The target is an ABM domain-containing protein from Alphaproteobacteria: MLDELKVKLKKMEIKMPVLMVRGDVEDFDRWREVFDENAGARTAHGCQRVRRFRSTENPNHLLILFDWDTEENAKAFSASPQLARTQAKAGILPGRETAFFEEF

The starting design is a 94-residue minibinder: SMIRELIKAAKKSFPSKEERRELMREVLEVVAEVMGMDVEDIENMSPEEKRKQLRRFRRKAARRYREDPRLAMMLYNLAQIALDKELLAELEED

Modelled complex:
């Protein structure tokens, strides 16, 4: 039953929007703690997966890929006052870059 | 929206009405199993009752398939299609 459905769903190959965020943080350990605390809020707003990368040349330079259910939900969460407070607590420096991608 | 993308993908991947009907039947069977209900009872619910049960299904599916959040999300959106007469008609239409 579910196994047959999984095969069909795999054929459909629904692609989820990926929000890329790249930037610098004041303190990696502080950022990590706050980021992990915010996982529930991300999931509740439609985030499906997070992949996190740390620059080998600058350990406070991060690349994060967020898989979202919809681009609309990603944008709504990104504009939320809750996220703004979380970002301030996390110590994210100015000049971060964001963009949407499609996995292929 | 995810629902609209799923309808497009289903028509592309399953060109016959029969295949799309079978897809929706399989979705309903999973919903019924997760909810502990019969498929016929789910199909015969009022729109208000369907909305209530879909909210419950979302939570239960997220827990039951927690190792695969994408599967849980797809099932929830497909369940919304299967239980909405207009969306279901659109999906099954050529």
């Amino acid at each position: 039953m579910l196994d047959e459905l999984k095969v069909k769903l795999k054929k459909m190959e629904i692609k989820m929007p990926v929000l890329m965020v790249r930037g610098d943080v004041e303190d990696f350990d502080r950022w990590r703690e706050v980021f992990d605390e915010n996982a529930g809020a991300r999931t509740a707003h439609g985030c499906q997966r997070v992949r996190r990368f740390r620059s080998t040349e600058n350990p406070n330079h991060l690349l994060i890929l967020f898989d979202w259910d919809t681009e609309e939900n990603a944008k709504a969460f990104s504009a939320s006052p809750q996220l703004a407070r979380t970002q301030a607590k996390a110590g994210i420096l100015p000049g971060r870059e964001t963009a949407f991608f499609e996995e292929f | 929206s995810m629902i609209r993308e799923l309808i497009k993908a289903a028509k592309k991947s399953f060109p016959s009405k029969e295949e799309r009907r079978e897809l929706m039947r399989e979705v309903l069977e999973v919903v019924a199993e997760v909810m502990g209900m019969d498929v016929e009872d789910i199909e015969n619910m009022s729109p208000e009752e369907k909305r209530k049960q879909l909210r419950r299904f979302r939570r239960k599916a997220a827990r039951r398939y927690r190792e695969d959040p994408r599967l849980a999300m797809m099932l929830y959106n497909l369940a919304q299609i299967a239980l909405d007469k207009e969306l279901l008609a659109e999906l099954e239409e050529d």

The site centres on the target's N-terminal helix, which presents greasy side chains (Leu2, Leu5, Leu9, Met12) among charged ones (Glu4, Lys6, Lys8, Lys11). It continues through a loop bearing Ile14 and Met16 to Gln48 and Arg49 on a strand, and Asp69 and Thr70 in another loop. The binder meets it mainly with helices 1, 2 and 5. All structures and binding outcomes here are computed, not measured. Each trial mutates the best design so far, called the baseline.

In the first trial, A10V/L23Y, the modelled variant is seemingly a much weaker binder. Binder Leu23, in helix 2, had rested against target Lys8, while Ala10, in helix 1, only grazed target Met12. Both replacements are bulkier and may crowd the interface, but the variant finds no reliable pose in which to check.

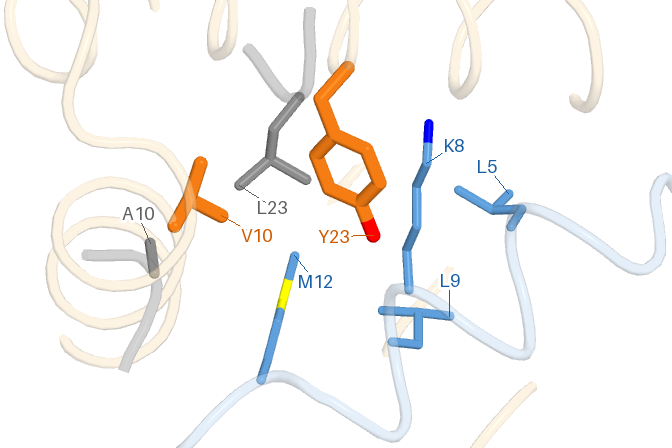
L23Y and A10V near target Leu5, Lys8, Leu9 and Met12, with old side chains gray, new ones orange and target residues blue. Only one of the repeated predictions is pictured each time, with dashes for its possible hydrogen bonds; a bond that most other predictions lack is treated as absent in the text.

The predicted outcome for A9K/S13K/E29D/L75V is a wash, so the baseline stays. In helix 1, Lys9 keeps alanine's contacts with target Met12 and Ile14. Lys13 trades serine's hydrogen bond to the target Lys11 backbone for a salt bridge with target Glu13. Binder Asp29 reaches target Met1, and Val75 remains marginal. New contacts need not add up to progress.

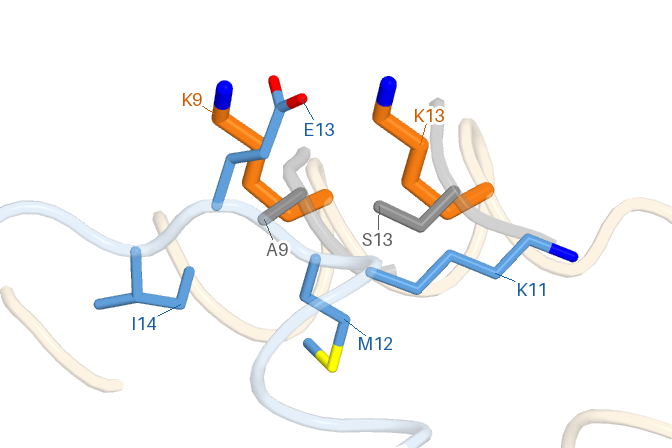
S13K and A9K beside target Lys11, Met12, Glu13 and Ile14.

For L6F/E26M, the computed verdict is a greatly improved binder, and it becomes the baseline. Binder Glu26, in helix 2, had formed a salt bridge with target Lys8 but sat close to the like-charged Glu4. Methionine removes that repulsion and lies across target Met1, Glu4, Leu5 and Lys8, whose charged members also have greasy stems. Binder Phe6 keeps target Ile14 and adds Met12. Either mutation could contribute.

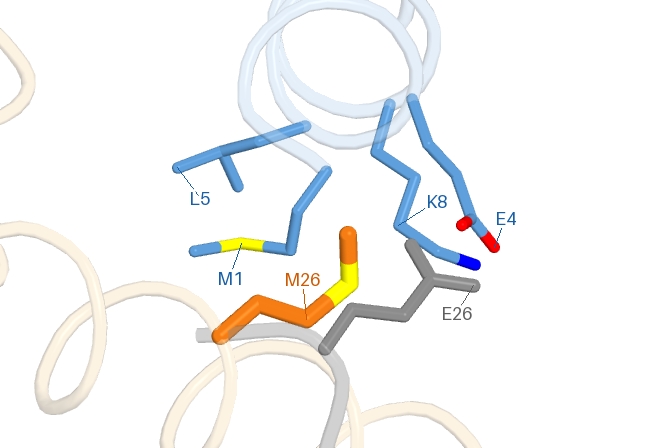
E26M among target Met1, Glu4, Leu5 and Lys8.

The K12D/L78I variant is modelled as a weaker binder. Binder Lys12, in helix 1, had paired with target Glu13, which aspartate cannot do. Ile78, in helix 5, makes firmer contact with target Met12, but apparently too little to compensate for losses elsewhere.

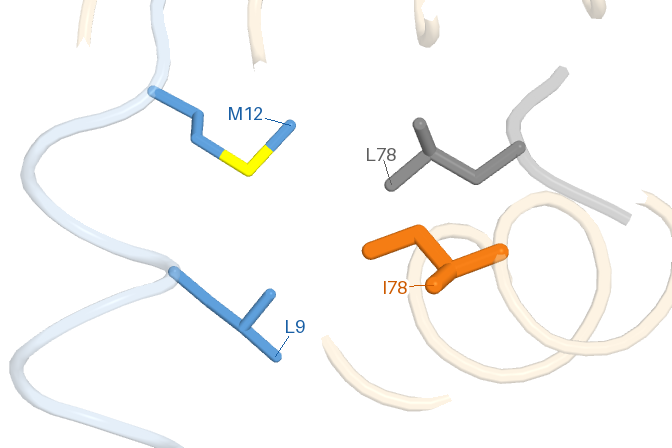
L78I beside target Leu9 and Met12.

Against the baseline, F6Y/M26Q/R58I/R63F is a predicted loss. Binder Gln26 hydrogen-bonds to target Lys8 and retains Leu5 but gives up Met1 and Glu4, while Tyr6 loses target Met12. In helix 4, Ile58 forfeits arginine's hydrogen bond to the target Ala44 backbone, and Phe63 has no steady partner. Reduced nonpolar packing is one plausible cause.

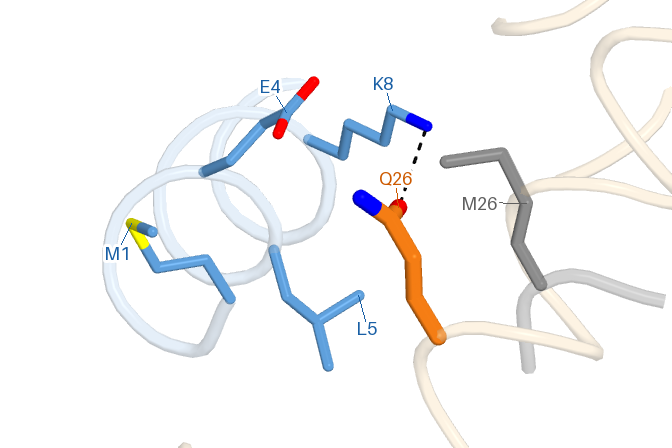
M26Q among target Met1, Glu4, Leu5 and Lys8.

The verdict on F6L/S13T/R70K/M73I is an improved binder in the model, and all these mutations carry forward. The pose shifts. In helix 5, Ile73 settles on target Met16 and Gln48, and Lys70 lies along target Ile14 and Met16, keeping arginine's hydrogen bond to the Ile14 backbone. Binder Thr13 touches target Lys11 and Met12, and Ser1 gains a backbone hydrogen bond to target Asp69. Leucine's return at binder position 6 suggests that phenylalanine is dispensable.

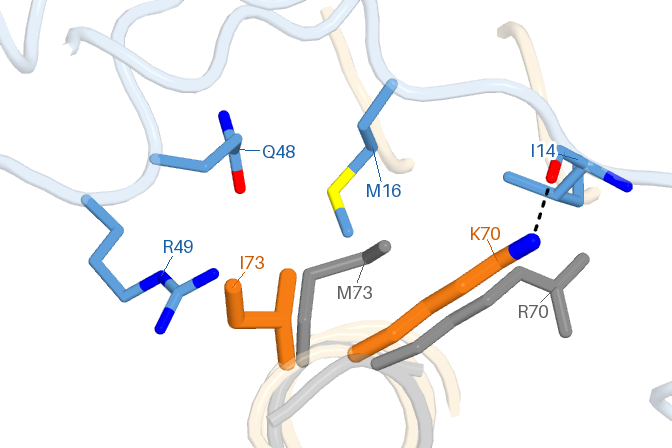
M73I and R70K near target Ile14, Met16, Gln48 and Arg49, with the old binder laid onto the new pose.

Modelled with the target, E5R/L78F appears to bind more weakly. Arg5, in helix 1, keeps glutamate's contact with target Thr70 and adds hydrogen bonds to the backbone of Lys15 and Asp69. Binder Phe78 covers target Met12 as well as Leu9. These richer contacts do not explain the decline.

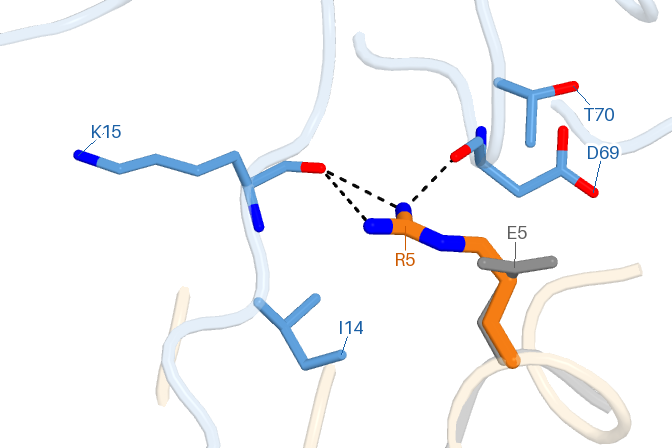
E5R near target Ile14, Lys15, Asp69 and Thr70.

The computed outcome for E22L/L23G/V30I/L71V is a large loss. Leu22 removes a repulsion with target Glu4, Ile30 meets target Leu2, and Val71 touches target Lys6 and Lys10. Gly23, however, has no side chain to support target Lys8, and glycine tends to destabilize helices. That may be why the pose shifts and binder Ser1 loses its bond to target Asp69.

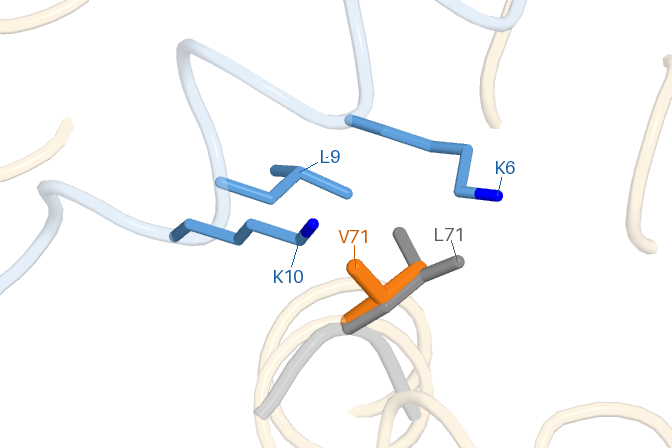
L71V near target Lys6, Leu9 and Lys10, with the old binder laid onto the new pose.

For V27T/I73V, the prediction is an impaired binder. Threonine puts a hydroxyl where binder Val27 met target Leu5, and that contact fades. Val73 still reaches target Met16 and Gln48, though with one carbon fewer. Both mutations plausibly thin the hydrophobic packing.

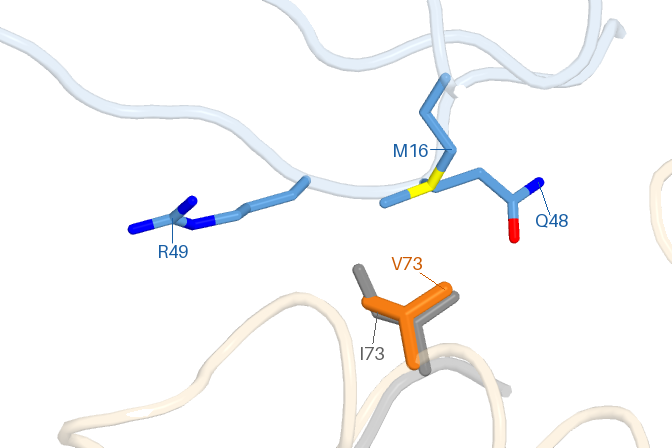
I73V beside target Met16, Gln48 and Arg49.

The E5S/P69R variant looks like a much weaker binder in the model. Binder Pro69, in helix 5, had rested on target Arg49, so arginine there brings positive charges together, a likely penalty. The short binder Ser5 also loses target Thr70.

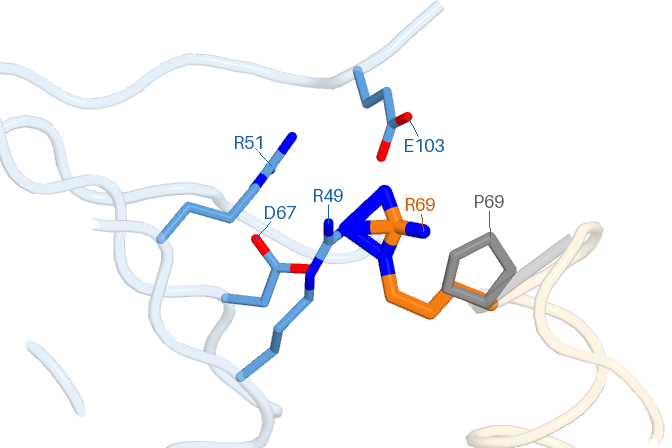
P69R near target Arg49, Arg51, Asp67 and Glu103.

Compared with the baseline, F14T/Y65N is predicted to be a large loss. Binder Phe14, in the loop after helix 1, had covered target Lys8 and Met12, and Tyr65, in helix 4, had covered target Leu2. The small polar replacements keep none of these contacts, suggesting that at least one of the rings matters.

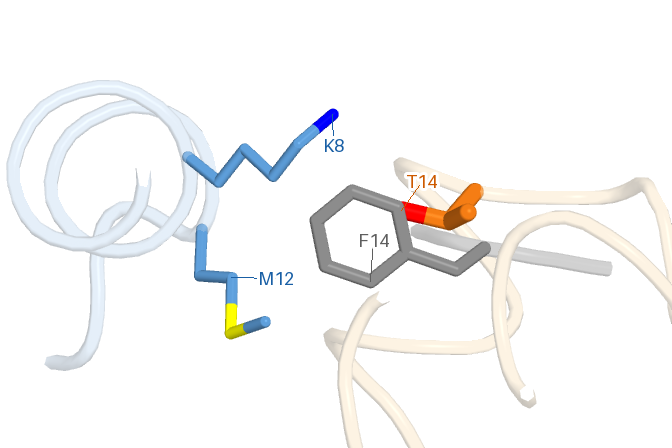
F14T beside target Lys8 and Met12.

The computed verdict on R4Q/M74I is an improved binder, which becomes the baseline. Binder position 4 has no steady target contact before or after. Ile74, in helix 5, meets target Leu9 and Ile14 just as methionine did, and binder Met2 gains a backbone hydrogen bond to target Asp69. The stiffer isoleucine may fit better, though its effect is not isolated.

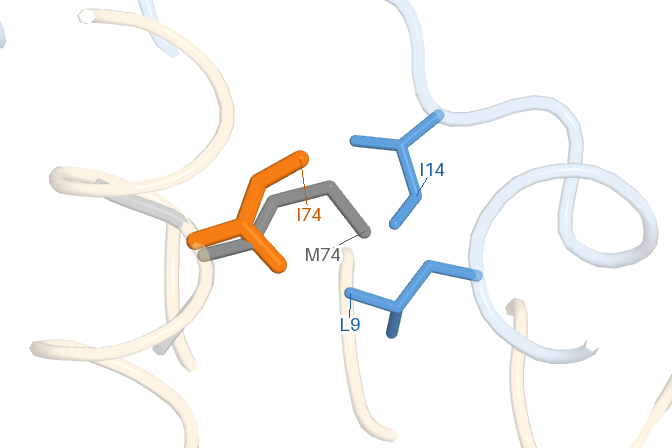
M74I against target Leu9 and Ile14.

In the model, L23P/M26F/I73M/I74V is seemingly a far weaker binder, with no trustworthy pose. The original residues all packed against the target, from Glu4 and Lys8 across to Gln48. Proline at binder position 23 probably disrupts helix 2, but the other mutations may share the blame.

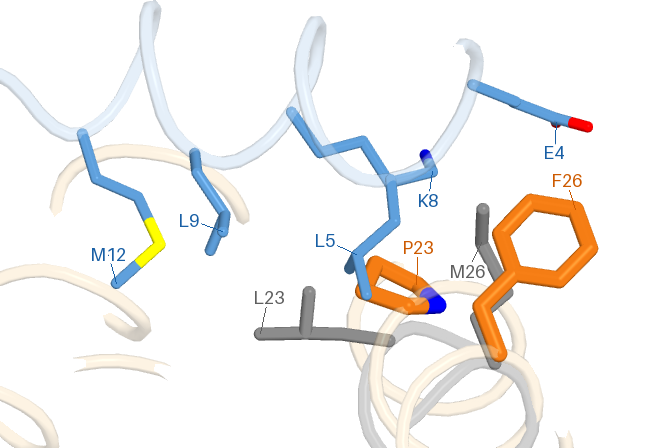
M26F and L23P near target Glu4, Leu5, Lys8, Leu9 and Met12, with the variant laid onto the earlier pose.

The predicted outcome for E5V/E67G is a gain, and both mutations are kept. Binder Val5 leans on target Asp69, whereas glutamate touched Thr70. Removing a negative charge near that aspartate may help. Binder position 67 lies in a loop without steady target contact, so any effect of glycine is presumably indirect.

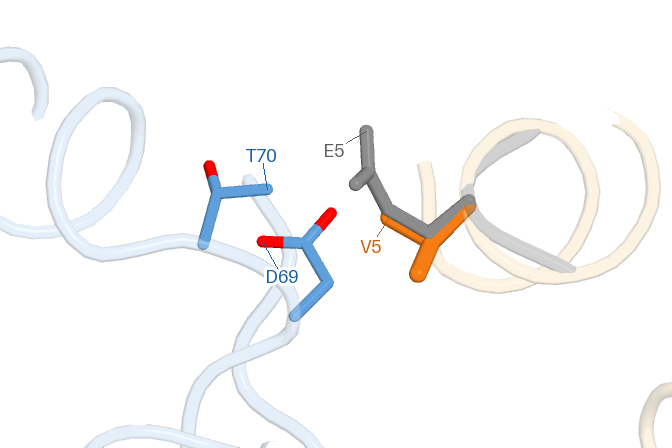
E5V beside target Asp69 and Thr70.

For T13S/I73Y, the modelled verdict is a badly impaired binder. Ser13 regains its hydrogen bond to the target Lys11 backbone, and Tyr73 forms one to target Asp69. Yet Tyr73 leaves target Met16, binder Met2 loses target Met16 and Gln48, and binder Ser1 releases Asp69. The ring may be too large for this corner.

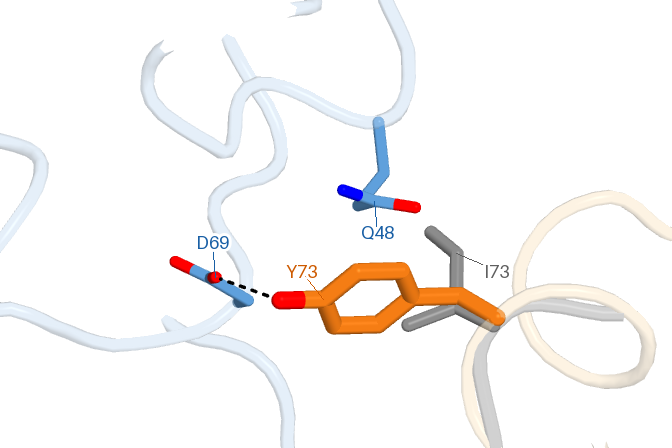
I73Y beside target Gln48 and Asp69, with the old binder laid onto the new pose.

The K70A/I74Q variant is computed to bind much more weakly. Binder Ala70 loses lysine's hydrogen bond to the target Ile14 backbone and its packing along Ile14 and Met16. Polar Gln74 only brushes target Leu9 and Ile14. Together they appear to loosen helix 5's hold on this greasy patch.

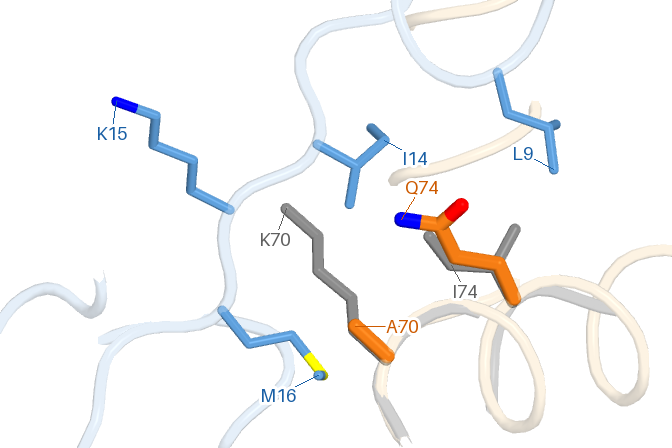
K70A and I74Q near target Leu9, Ile14, Lys15 and Met16.

The best design overall carries R4Q/E5V/S13T/E26M/E67G/R70K/M73I/M74I. It has a confidently modelled interface and is predicted to bind far better than the start: SMIQVLIKAAKKTFPSKEERRELMRMVLEVVAEVMGMDVEDIENMSPEEKRKQLRRFRRKAARRYRGDPKLAIILYNLAQIALDKELLAELEED

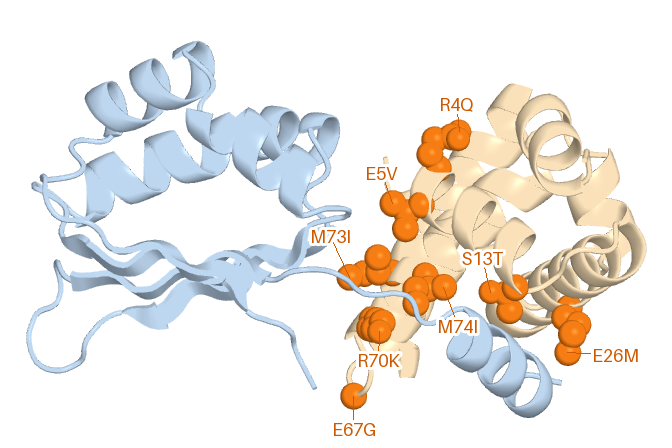
The final complex, with the target pale blue, the binder pale orange and side chains that differ from the start as orange spheres.

The predictions favor close nonpolar coverage of this target, although mutations always came in groups and individual credit is inferred. Along the target's first helix, they favor binder Met26 across Glu4, Leu5 and Lys8, Val27 on Leu5, Leu23 and Phe14 on Lys8, and Tyr65 on Leu2. Beyond that, they favor medium-sized aliphatic residues: binder Ile74 against target Leu9 and Ile14, Ile73 against target Met16 and Gln48, and Val5 beside target Asp69. The polar anchors are binder Lys70, bonded to the target Ile14 backbone, and the binder's N-terminal backbone, bonded to target Asp69.

The predictions disfavor positive charge facing target Arg49, polar replacements at binder positions 14, 27, 65 and 74, a large ring at 73, and tyrosine, glycine or proline at 23. Extra hydrogen bonds and salt bridges are no guarantee of better predicted binding, especially when packing is lost along the way.